Antibody Fv variants against TreT

Target, TreT (residues written without a prefix): MKNTVKEMANGNTKLERLLVLAIEEAVMTELTEYDALDKYNHLEQQLLNNETLTQAERKPSNIDYSTYEGATLAQDKAEHFTNVILNHMNKEQFEQMIMDIETLEFNAEQMLF

Starting Fv and first template (H: heavy, L: light, each numbered sequentially): VH: QVQLQESGPGLVKPSQTLSLTCSFSGFPSLSSLRAFGWIRQPSGKGLEWLAYIRLSGFTVYNPSLKSRLTISKDTSKNQVSLKITSVTAADTAVYFCARDELGVFAYWGQGTLVTVSS VL: DIQMTQSTSSLSASVGDRVTITCRASQRISNKLAWYQQKPGKAVKLLIYYADMLQSGVPSRFSGSGSGTDYTLTISSLQQEDFATYFCQQYYVIPYTFGQGTKLEIK

Predicted starting complex, target first:
Amino acid sequence: MKNTVKEMANGNTKLERLLVLAIEEAVMTELTEYDALDKYNHLEQQLLNNETLTQAERKPSNIDYSTYEGATLAQDKAEHFTNVILNHMNKEQFEQMIMDIETLEFNAEQMLF
Amino acid sequence: QVQLQESGPGLVKPSQTLSLTCSFSGFPSLSSLRAFGWIRQPSGKGLEWLAYIRLSGFTVYNPSLKSRLTISKDTSKNQVSLKITSVTAADTAVYFCARDELGVFAYWGQGTLVTVSS
Amino acid sequence: DIQMTQSTSSLSASVGDRVTITCRASQRISNKLAWYQQKPGKAVKLLIYYADMLQSGVPSRFSGSGSGTDYTLTISSLQQEDFATYFCQQYYVIPYTFGQGTKLEIK
Repeated sequence: MKNTVKEMANGNTKLERLLVLAIEEAVMTELTEYDALDKYNHLEQQLLNNETLTQAERKPSNIDYSTYEGATLAQDKAEHFTNVILNHMNKEQFEQMIMDIETLEFNAEQMLF
Repeated sequence: QVQLQESGPGLVKPSQTLSLTCSFSGFPSLSSLRAFGWIRQPSGKGLEWLAYIRLSGFTVYNPSLKSRLTISKDTSKNQVSLKITSVTAADTAVYFCARDELGVFAYWGQGTLVTVSS
Repeated sequence: DIQMTQSTSSLSASVGDRVTITCRASQRISNKLAWYQQKPGKAVKLLIYYADMLQSGVPSRFSGSGSGTDYTLTISSLQQEDFATYFCQQYYVIPYTFGQGTKLEIK
């Protein structure tokens, strides 16, 4: 996704940073609102092992994201998984597992207005 | 043009429920991940974040006030509402609604003063 | 909760001065820091987000810097319209918290 984000930004450094931030916020939202930690741990393992990506059944994490400790963990994980996405996930995999590119662009552009 | 406008009762008696409404307009098509929040400021004091609601309906509250707060939306009316139960003099403040952009409040209303007094 | 501390509550300066306002977080906030301007009778204005990104429509004399726990807002050449209260905000984790503000007054 690193090269895809650069291409979408087309030399606009501000938009490039906003695209990365929009990915991170989407990950953070899935972690805290949809309890997606198991999903992202599984995706990381598949990406690092060059496996075909699958949508596995999600296991509960037992993390209370409304607490300071839980929210801090989610933010650290969101930053980590965003880096995994940027370095190891291509455009097709991103659209399969995360969101379509048009949605990513729309979310980033919300910050420009 | 982007606009946010708070509407509130002005004066509320102690122990009653404070109800606030934010009307918003001038936003193009909004992602369901976008949110609106409430922030308050007591006279001569700092700002305190209260809650946000995403257009998806997901809500988040300041934990220190969570038991007294209810945030809601009516997307057909372009409105977000906040209720605060069991008010005291400590709830006297200017109340702002704001567009929440990934935790950043890019657009604010003018604020509405609510006074809690007998 | 993350506490945001602005060590200076009031600051006097003259038009044309370079002004620096500081903000300290009680822990790492990963550059998830915004700066706001508040004037009496006006809507609060976002100046800076993500520590150093200038909001659209904000004059280039405003800049942000910092990392970790220590952040600054700089006004490179103070203008008459810049006399206001400035506050920082972290958005790293809930609850989102604000500094107490720094009032910039004309000398």

Every structure here is predicted, and each binding outcome is computed from the modelled interface rather than measured.

1. What does H:L33->A + L:K32->L do? H:L33 grazes target T29 and N107, while L:K32 forms a salt bridge with E24. Result: The design is predicted to bind much more weakly, and the template stays. No reliable binding pose emerges. Losing the charge pair may matter, but this design cannot separate the two mutations.

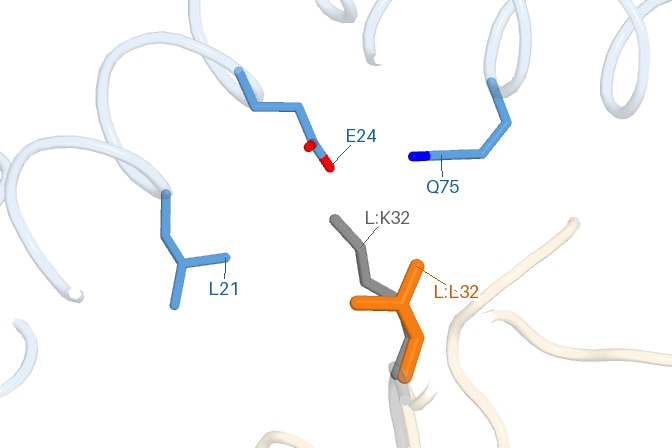
L:K32->L overlaid on the template's pose, with the old side chain gray, the new one orange, and target L21, E24 and Q75 blue. Dashes in these pictures mark polar contacts in a single prediction; the discussion ignores those that don't recur across predictions.

2. What happens with L:K32->F alone, which puts an aromatic ring in place of the lysine paired with E24? Result: Predicted binding is far weaker, and the complex cannot be modelled with confidence. Neither leucine nor phenylalanine can pair with a carboxylate, which suggests that this position needs its positive charge.

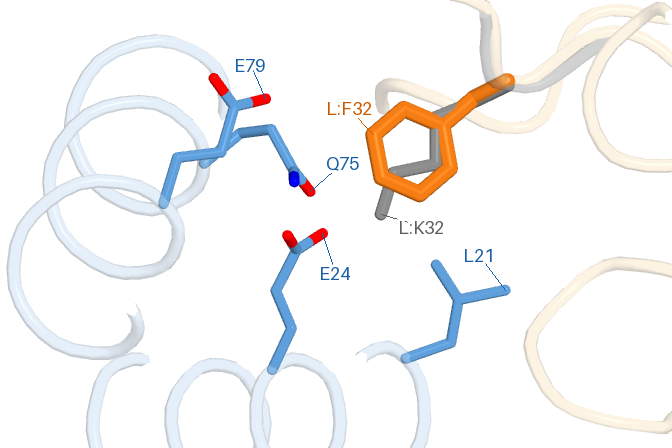
L:K32->F overlaid on the template's pose, beside target L21, E24, Q75 and E79.

3. How does L:Y92->N fare? The tyrosine, in CDR-L3, rests against Q75 and hydrogen-bonds to D76. Result: The mutation is predicted to be very harmful, again leaving no dependable pose. Asparagine can form hydrogen bonds, but probably lacks the reach and broad packing surface of the ring.

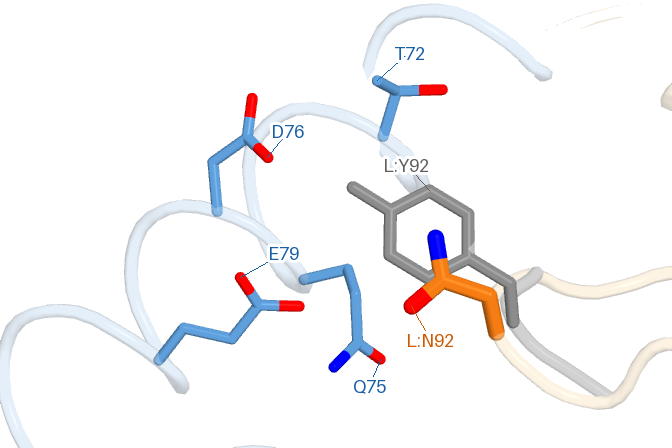
L:Y92->N overlaid on the template's pose, beside target T72, Q75, D76 and E79.

4. What follows from H:G103->R, at a CDR-H3 glycine with no consistent target contact? Result: This design is predicted to bind more tightly and becomes the template. The arginine lies against E25 and forms a salt bridge with it, so the gain probably comes from bringing a positive charge to an acidic helix. Elsewhere, L:Y92 gains contact with T72 and L:Y50 loses R17.

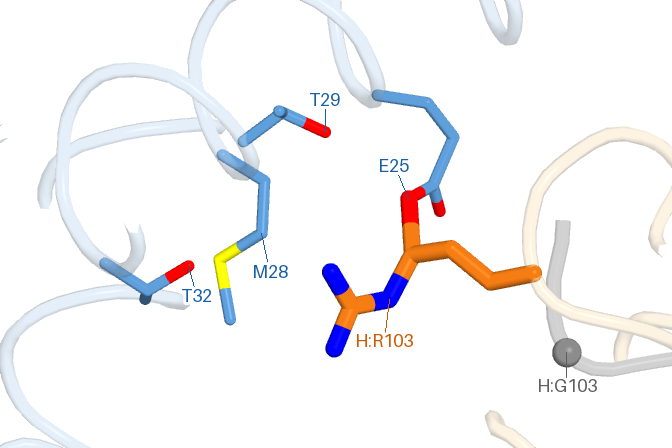
H:G103->R with target E25, M28, T29 and T32.

5. Does H:R103->K change anything, given that the arginine both packs and pairs with E25? Result: The swap is predicted to be harmless but no improvement, so the template keeps arginine. Lysine retains the salt bridge without the packing, suggesting that charge matters more here than the exact shape of the side chain.

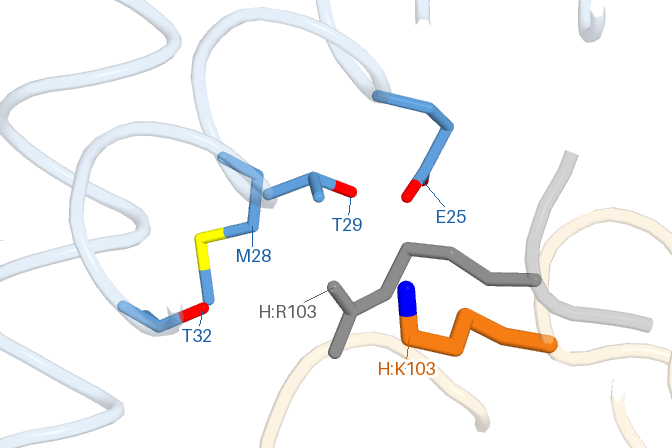
H:R103->K with target E25, M28, T29 and T32.

6. What is the effect of H:S31->L + L:Y92->F? H:S31 only brushes F106 and N107. In the current template, L:Y92 sits against Y68, A71, T72 and Q75 and hydrogen-bonds to T72. Result: The design is predicted to bind much more tightly, and both mutations are carried forward. H:L31 meets F106, while L:F92 keeps the ring's packing partners without the hydrogen bond. New hydrogen bonds also join H:S56 to Y34 and H:R103 to T29. Added hydrophobic contact may help, though neither mutation can be credited alone. Read alongside design 3, this suggests that the ring of L:Y92 matters more than its hydroxyl.

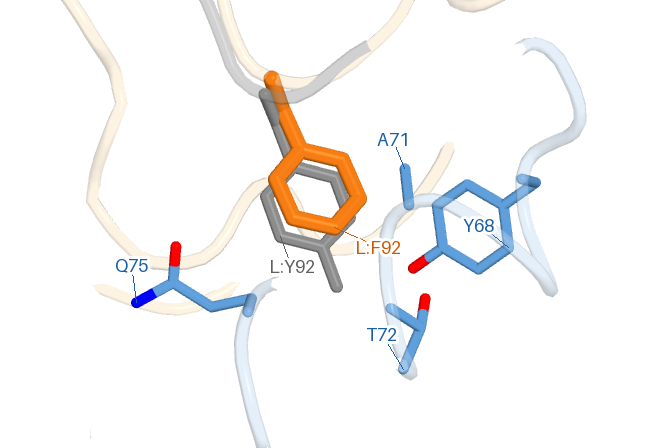
L:Y92->F with target Y68, A71, T72 and Q75.

7. How does the template respond to H:R34->T? This CDR-H1 arginine leans on F106 and hydrogen-bonds to N107. Result: The mutation is predicted to be helpful and joins the template. Threonine makes no lasting target contact itself, but H:L33 now settles against A26 and N107, and H:R99 hydrogen-bonds to Q110. The benefit seems indirect: a smaller side chain may let its neighbours fit better.

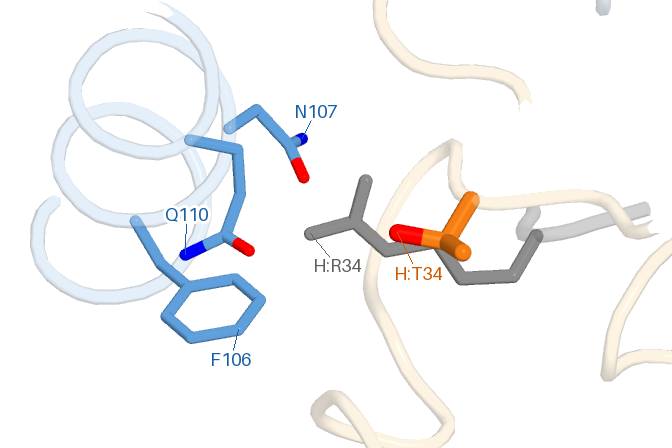
H:R34->T with target F106, N107 and Q110.

8. What does H:L102->H do in CDR-H3, where leucine nestles against A22, E25 and M111? Result: The design is predicted to bind more weakly and is set aside. Histidine only skims E25, the pose shifts, and the H:L33 and H:R99 contacts gained in design 7 disappear. A polar ring probably suits the nonpolar surface of A22 and M111 poorly.

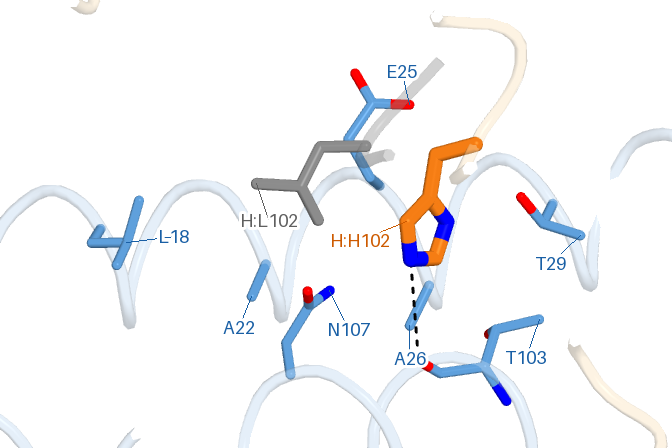
H:L102->H with target residues including L18, A22, E25 and N107.

9. And H:L102->Y, replacing the same leucine beside A22, E25 and M111? Result: This too is predicted to be harmful. Tyrosine keeps only A22, while nearby H:E101 and H:A106 both lose M111. With histidine and tyrosine each falling short, the site appears to prefer a compact aliphatic side chain to a flat ring.

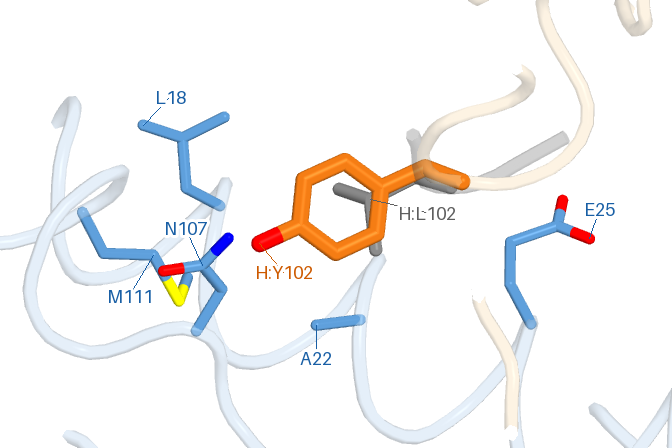
H:L102->Y with target L18, A22, E25, N107 and M111.

10. What comes of L:M53->Q? The CDR-L2 methionine lies across R17, L18 and L21. Result: Weaker binding is predicted, so methionine stays. Glutamine still reaches R17 and L21 but loses L18. Although similar in length, its polar amide is probably a poorer match for this leucine patch.

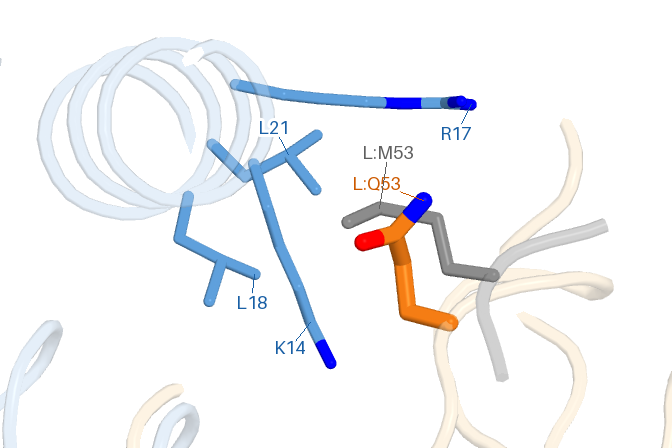
L:M53->Q with target K14, R17, L18 and L21.

11. What happens with H:R103->G? In this template, the arginine lies along E25, forms salt bridges with E25 and E33, and hydrogen-bonds to T32. Result: The design is predicted to bind more weakly, and arginine is retained. Glycine hardly reaches E25, and H:L102 loses its packing there too. This agrees with designs 4 and 5: a long, positive side chain seems to suit the acidic patch.

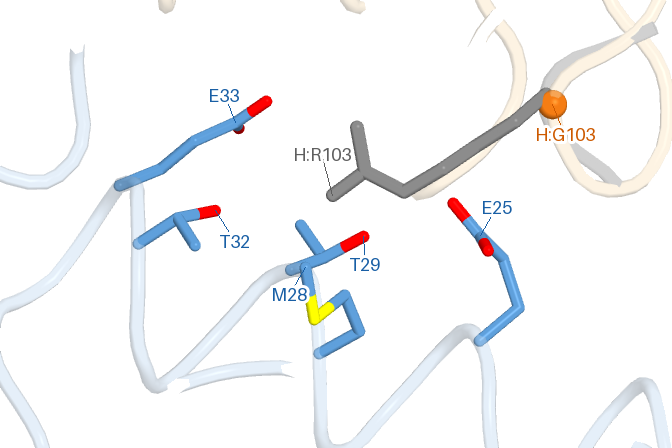
H:R103->G with target E25, M28, T29, T32 and E33.

12. How does H:P28->S fare, at a CDR-H1 proline that touches F106? Result: The mutation is predicted to be harmless, and the template is unchanged. Serine has no persistent target contact, yet the rest of the interface holds. The proline's contact therefore appears to contribute little.

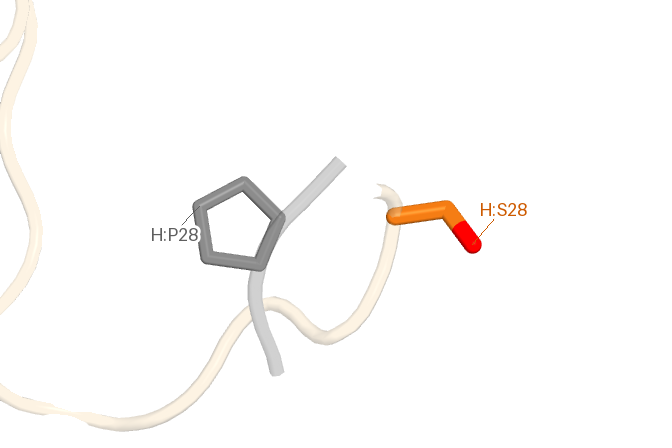
H:P28->S, with the template overlaid on the new pose and no target residue near enough to draw.

13. What about H:S32->G, at another CDR-H1 residue resting on F106? Result: Predicted binding is about the same, and serine stays. Glycine makes only glancing contact with T103 and N107. Farther away, L:M53 trades L21 for K14, and F113 loses its backbone hydrogen bond from H:Y107 but gains contact with L:S56. These changes may offset one another.

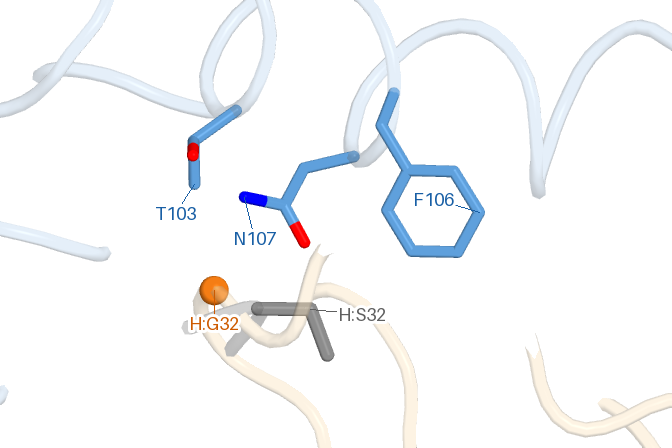
H:S32->G with target T103, F106 and N107.

14. What is the effect of H:R54->Y + H:R99->K? H:R54, in CDR-H2, lies against T29 and E33 and forms a salt bridge with E33, while H:R99 hydrogen-bonds to Q110. Result: The pair is predicted to be very harmful and is not kept. Tyrosine preserves the packing but not the salt bridge, and lysine has no stable hold on the target. H:L33, H:L102 and H:A106 also lose contacts. Either missing polar interaction could contribute, and their shares cannot be separated.

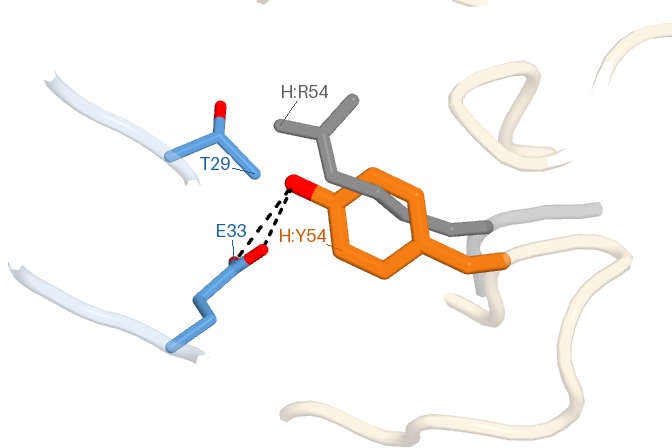
H:R54->Y with target T29 and E33.

15. What does H:R54->L + H:E101->L do? H:R54 touches T29 and pairs with E33, while H:E101 sits against Q110 and M111. Result: The design is predicted to bind much more weakly, so the template stands. H:L54 contacts Y34 instead, H:L101 keeps the glutamate's partners, and L:K32 loses its salt bridge with E24. As in design 14, the charge pair between H:R54 and E33 is gone, making it a plausible cause, though neither design isolates it.

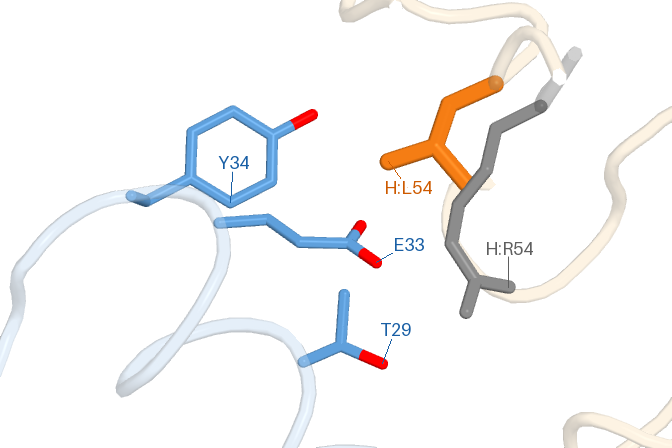
H:R54->L with target T29, E33 and Y34.

The best of the series is design 7, which carries H:S31->L + H:R34->T + H:G103->R + L:Y92->F and is predicted to bind much more tightly than the start, with a confidently modelled interface.

Its sequence: VH: QVQLQESGPGLVKPSQTLSLTCSFSGFPSLLSLTAFGWIRQPSGKGLEWLAYIRLSGFTVYNPSLKSRLTISKDTSKNQVSLKITSVTAADTAVYFCARDELRVFAYWGQGTLVTVSS VL: DIQMTQSTSSLSASVGDRVTITCRASQRISNKLAWYQQKPGKAVKLLIYYADMLQSGVPSRFSGSGSGTDYTLTISSLQQEDFATYFCQQYFVIPYTFGQGTKLEIK

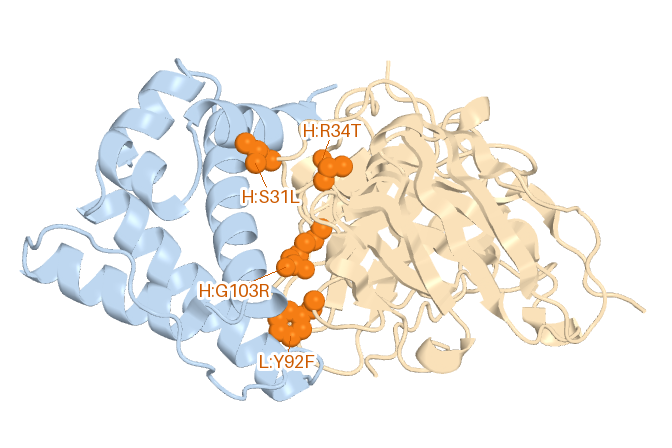
The whole final complex, with TreT pale blue, the binder pale orange, and side chains that differ from the start as orange spheres.

Against TreT, the predictions favor positive side chains facing the acidic helix that bears E24, E25 and E33. That means keeping L:K32, using arginine or lysine at H:103, and probably keeping H:R54, which is changed only alongside other mutations. Around these charges, they favor fitted nonpolar packing: leucine at H:102 against A22 and M111, methionine at L:53 across L18 and L21, and an aromatic ring at L:92 against Y68, A71, T72 and Q75.

Near F106 and N107, the models prefer threonine to arginine at H:34, accommodate leucine at H:31, and tolerate serine at H:28 or glycine at H:32. The changes they disfavor are removing the positive charges opposite the glutamates, placing a polar ring at H:102, making L:53 polar, and shrinking L:92 to a small polar residue.